Q: How can a minibinder cover a helical surface where greasy side chains lie among charged ones? The target is a MarR family transcriptional regulator from Actinomycetes.

Target: MSRTPDRPPAPLSPEQQETWFAYMRVMLRLGYEMNRQLQTDSELSLPDYDVLNALADSPDGRLQLTALATRLAWERSRLSHHLQRMSARGLVERSPSATDRRATDAVLTAAGRAALAEATPGHADLVRRMFFDGLDPALLPPLRAALEQVHEQVLTHGTLPRPGQPQRRLPGLAAAD

Starting binder: MSKRKQELFYEIVALFSEGQATLYALTDEGSDAPESDGELKAAIDDAARRAAFYYESRMDETYRKMLAA

Predicted starting complex, target first:
């Protein structure tokens, strides 16, 4: 629990409160729906999917644990624990890094790549149905710009290290190409 | 903005944080449940469904109170 300032900061404006409330409702409900869809349509949780997708997007299906944790915005201990569970299921492996013998890489297995490929079309369909189908297409560029500005503020003022290059793509659409 | 409205807004933020943490924990339990234990997996999914509805409902109710305050 972070220490609060000596005096309370200025409250959000009414328009900021409305916007923040809308964001919170979407994130809570969409988070539930994304995880449920993956577990129903595959044997993956949303965190499983996110790990597999990050590895598949990297060269050779491989990332150092530190780089993977930064990309996922996870604490290293959370990632290590989750990779252990995924490794027990044959979805990933750990191996010593070829470039830094003190580092460990997470490596996507053939089974992990197959599981990701099987799960991606249904997940992309859920994202399309729940996020995009009801959205005016003219809103996509300004929404993307707004989210990029907010993301930069989070990187600037947040406590996690900046990632090397954020990847923001929908794996199903990219894989279909 | 009144002190009451500000307190209610903080309650909404707290409800969101609790909901996110609860759904995350249930996702972890679901990932750990054996595939062969369909009753456990179903129970965890049902708990997540109920948690999502509970926290959203509480956030909506508290927001309406905030607007009226």

A: Comparing mutants with the best design so far, the template, offers clues. Every structure and outcome here is computed, not measured.

Q: What does G30W+S31D do? Binder G30 grazes target Q39, and S31 hydrogen-bonds to target S45.

A: It ranks far higher and becomes the template. W30 lies against target Q39, E43, L44 and S45, while D31 keeps the hydrogen bond despite approaching the target's acidic D48. Surface buried by tryptophan is a plausible reason, though neither mutation is tested alone.

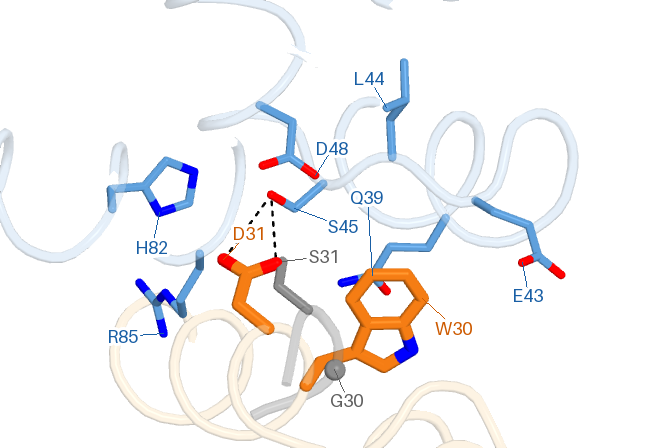
G30W+S31D by target Q39, E43, L44, S45 and D48, with old side chains gray, new ones orange and target residues blue. Dashes in these pictures mark polar contacts in a single prediction; the text follows the consensus of the predictions, so the two can differ.

Q: And K5R? That lysine has no steady partner.

A: The mutant ranks better, so R5 is carried forward. It hydrogen-bonds to target Q17 and the P14 backbone and forms a salt bridge with E18. Arginine's broad, charged tip probably links these groups more readily than lysine's amine.

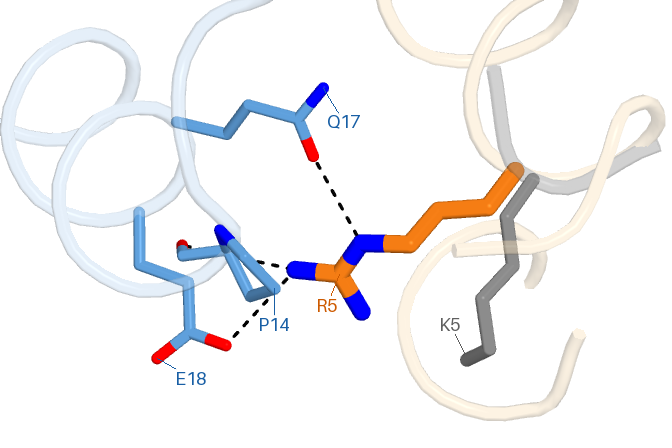
K5R beside target P14, Q17 and E18.

Q: R5Q+R49M+L67K changes that arginine, along with R49 on target Y32 and L67 on target E18. How does it fare?

A: It ranks lower. Q5 makes no lasting contact, although M49 still meets Y32 and K67 pairs with E18. Losing the arginine's network may contribute, but its share is unclear.

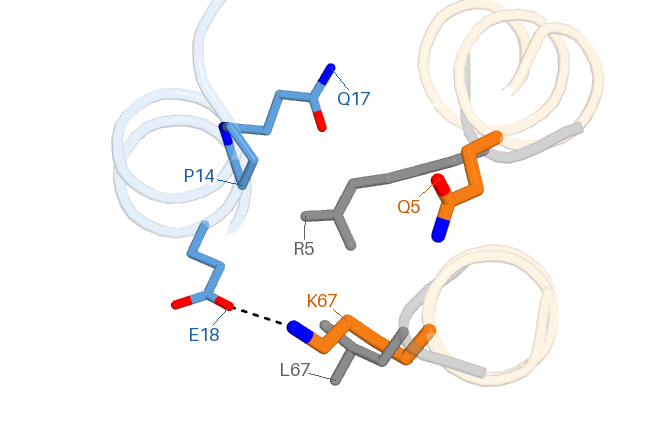
R5Q+L67K near target P14, Q17 and E18.

Q: What about F9I+L23I? F9 rests on target L12, Q17 and W20, and L23 on target L28 and Y32.

A: That pair ranks far worse. I9 retains only Q17, and I23 has no steady partner. Hydrophobic character alone seems insufficient without the reach and shape to match.

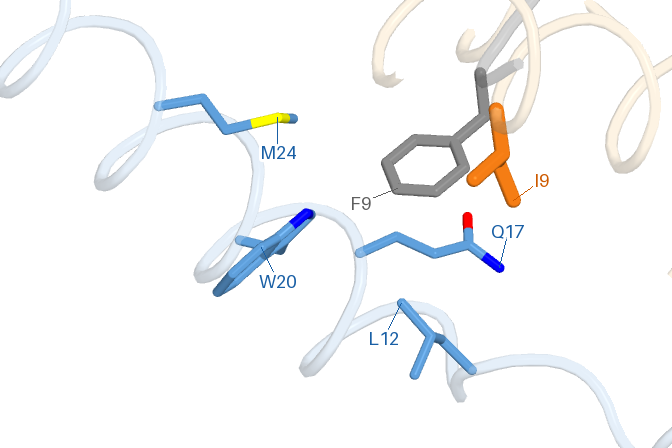
F9I with target L12, Q17, W20 and M24.

Q: R5H+F9T+A48M alters R5 and F9 again, plus A48, which sits against target Y32. What happens?

A: It ranks far below the template. H5 keeps just the bond to target Q17, T9 hardly reaches that residue, and M48 skims target Y32, N35 and Q39. The missing phenyl ring is one likely cause.

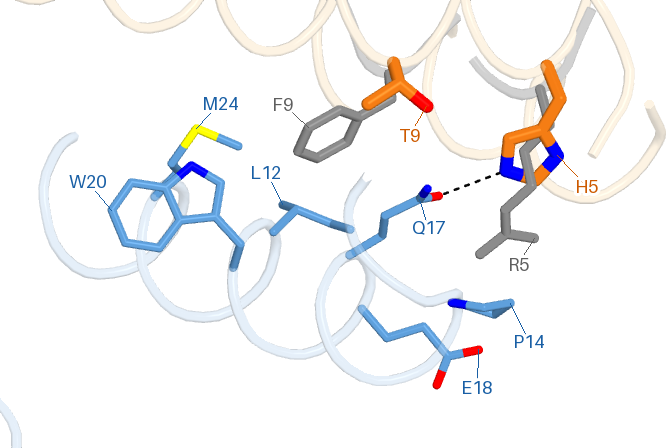
R5H+F9T facing target L12, P14, Q17, E18 and W20.

Q: And M1Q+Y24R+D45R? M1 touches target P14 and Q17, Y24 has no steady contact in this template, and D45 brushes target Q39.

A: This one ranks higher and is the new template. Q1 lets go, R45 settles against Q39, and R24 lies on target R78 despite their shared charge. Binder D31 and K41 gain salt bridges to target R85 and E43, respectively. These may outweigh the losses, but no single mutation can take the credit.

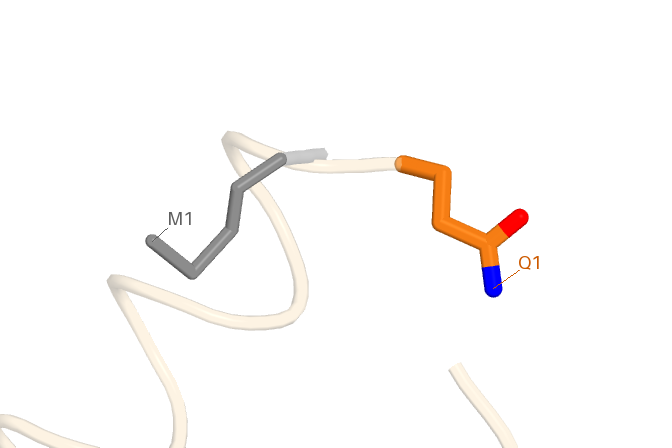
M1Q, with the old binder laid onto the new pose.

Q: How about F16V+A48F+R49N? F16 covers target M24, M27 and L28, while A48 and R49 contact target Y32.

A: The mutant ranks much lower. V16 reaches only M24, F48 meets target Y32 and N35, and N49 makes only glancing contact. Valine is probably too small for the hydrophobic patch that phenylalanine covers, though the other mutations may also matter.

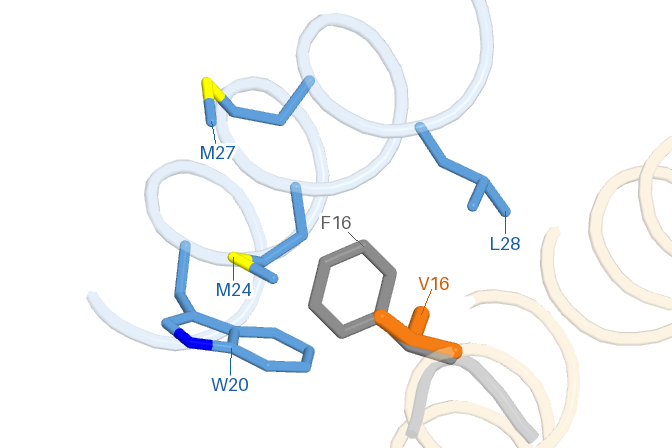
F16V against target W20, M24, M27 and L28.

Q: What of F9D+Y63F+L67D? Besides F9's patch, this involves Y63 on target E18 and F21, and L67 on E18.

A: It ranks worse. D9 touches only target Q17, F63 preserves the tyrosine's contacts, and D67 puts negative charge beside E18. Lost packing and repulsion could both count. The contacts don't explain why the drop is smaller than for the other F9 mutants.

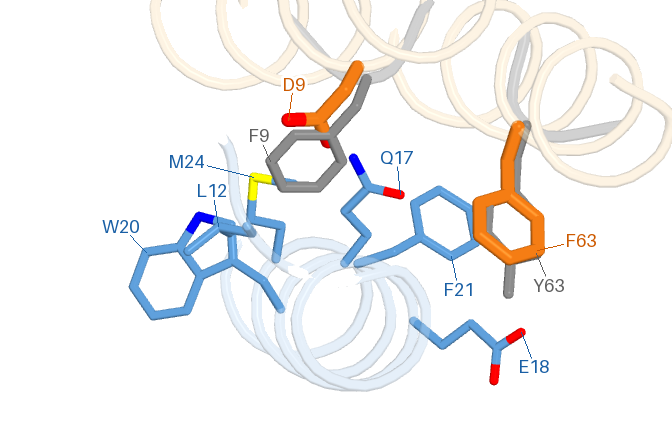
F9D+Y63F near target L12, Q17, E18, W20 and F21.

Q: And R5Q+R24E+D32E? R5 engages target P14, Q17 and E18, R24 meets target R78, and D32 pairs with target R85.

A: The ranking is about level, and the template stays. Q5 disengages, E24 forms a salt bridge with R78, and E32 keeps R85 while hydrogen-bonding to target H81. Gains may offset losses, or R5 may matter little here.

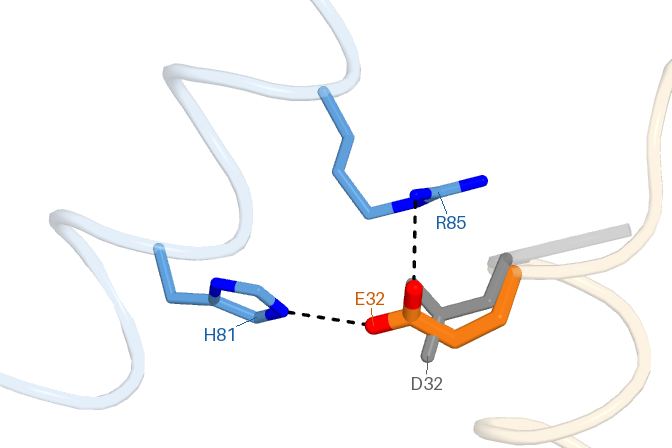
D32E beside target H81 and R85.

Q: Binder Q20 leans on target L28. What does Q20V do?

A: It ranks about the same and is not kept. V20 scarcely reaches L28, which suggests that this particular contact contributes little.

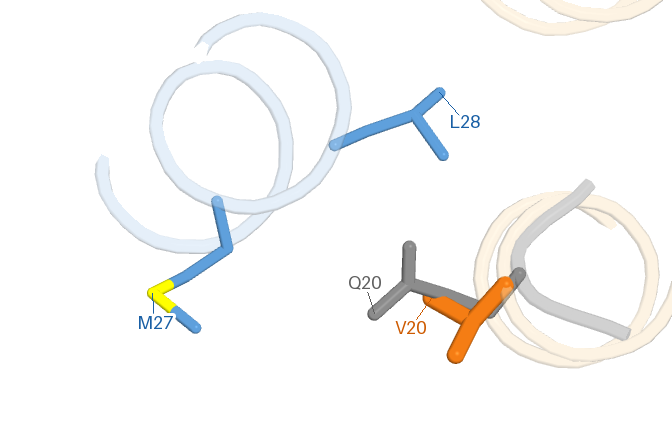
Q20V with target M27 and L28.

Q: And E56D, which shortens the acid paired with target R29?

A: The rank is essentially unchanged, so E56 remains. D56 holds the salt bridge and also nestles against R29. Either length apparently serves.

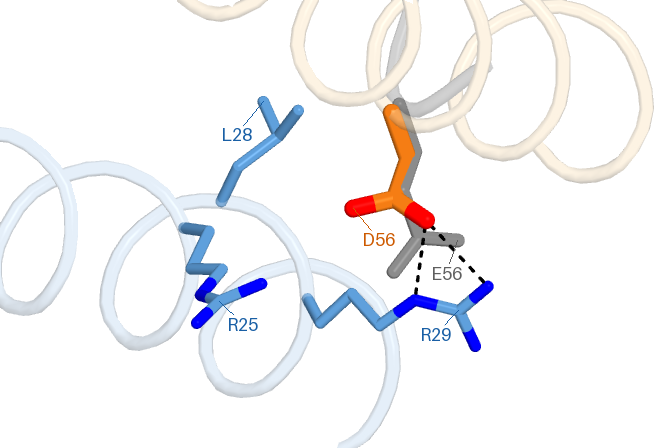
E56D by target R25, L28 and R29.

Q: What about Q20M+E35A+R49E? Q20 touches target L28, E35 forms a salt bridge with target R89, and R49 lies on target Y32.

A: This mutant roughly ties with the template and doesn't replace it. M20 spans target M27 and L28, A35 loses R89, and E49 still contacts Y32. Added packing might balance the lost bridge, or both may be minor.

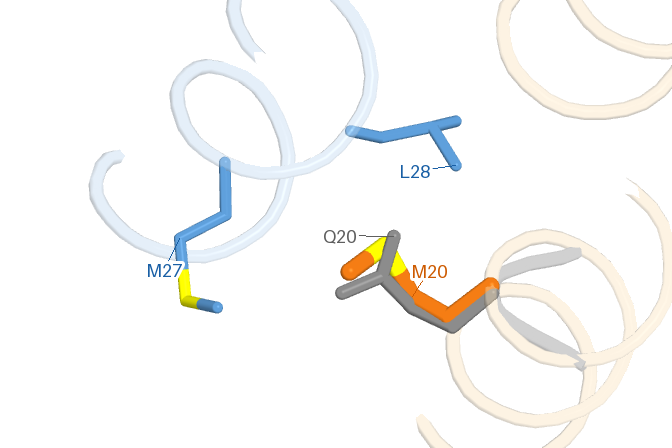
Q20M next to target M27 and L28.

Q: How does R5Y+Q20M compare, given R5's contacts with target P14, Q17 and E18, and Q20's with target L28?

A: It ranks about equally, leaving the template in place. Y5 only brushes the arginine's partners, while M20 again reaches target M27 and L28. Methionine may compensate, but R5 is evidently replaceable in this setting.

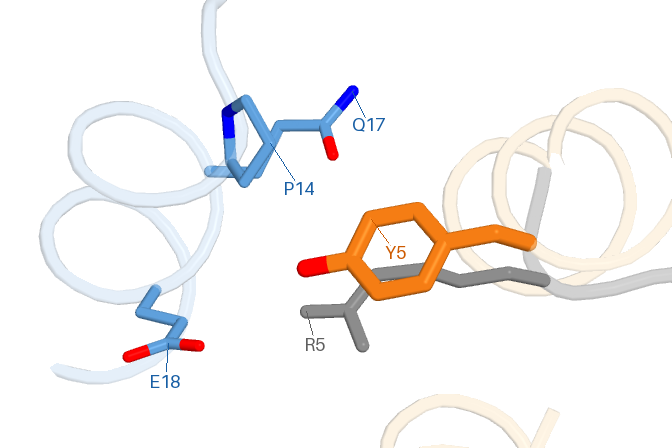
R5Y beside target P14, Q17 and E18.

Q: And F16S+W30K? F16 sits on target M24, M27 and L28, and W30 on target Q39, E43, L44 and S45.

A: It ranks far lower. The prediction cannot place this binder reliably, so there are no new contacts to describe. Removing both large rings plausibly strips away too much buried surface.

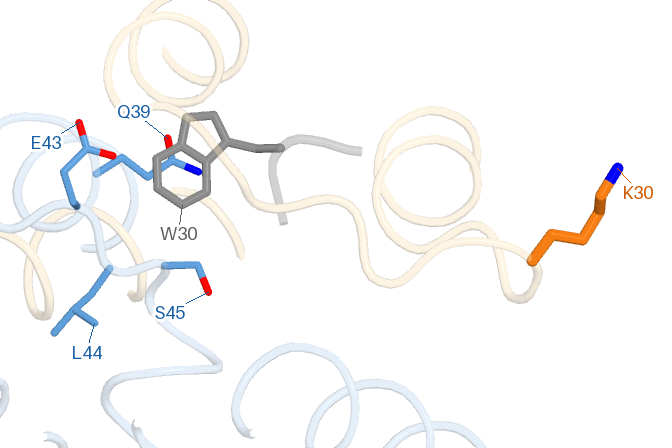
W30K, laid onto the earlier design's pose, with target Q39, E43, L44 and S45.

Q: What happens with G19E+D28A? G19 lightly touches target L28, and binder D28 pairs with target R85.

A: That combination ranks worse. E19 rests against L28, but A28 barely reaches R85, and binder V13, L23 and A48 lose contact with target M24, L28 and Y32, respectively. The lost salt bridge, crowding where glycine left room, or both could be responsible.

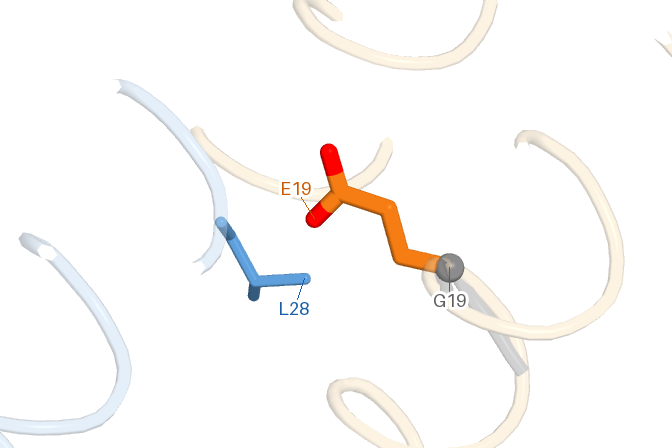
G19E beside target L28.

Q: Which design is best overall?

A: The one carrying M1Q+K5R+Y24R+G30W+S31D+D45R. It ranks far better than the start, and its interface is confidently predicted.

Sequence: QSKRRQELFYEIVALFSEGQATLRALTDEWDDAPESDGELKAAIRDAARRAAFYYESRMDETYRKMLAA

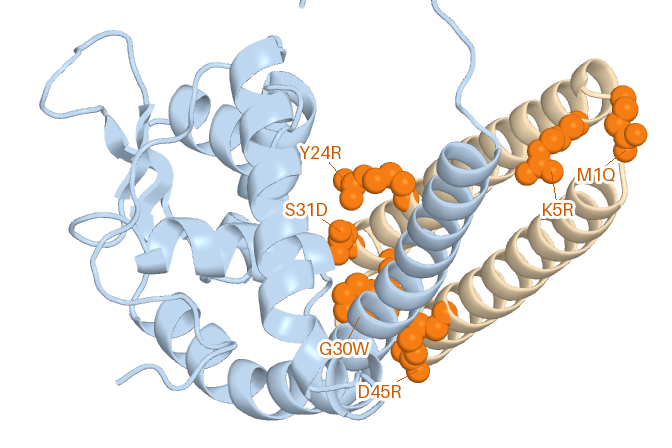
The final complex, with the target pale blue, the binder pale orange and side chains that differ from the start as orange spheres.

Q: So what does this target want from a binder?

A: The predictions favor large aromatic side chains along the binder's first helix: F9 on target L12, Q17 and W20, F16 on target M24, M27 and L28, and W30 by target Q39 and the E43 to S45 loop. Between the last two rings, L23 supplies an aliphatic contact with target L28 and Y32.

Around these, they favor acids at binder positions 28, 31 and 32 facing target R85, and arginine over lysine at position 5. Binder positions 20 and 56 tolerate the substitutions seen, and 24 appears to accept either charge. Much of this evidence comes from combined mutations, but it argues against shrinking the aromatic residues, placing an acid beside target E18, or enlarging G19 while removing the acid at D28.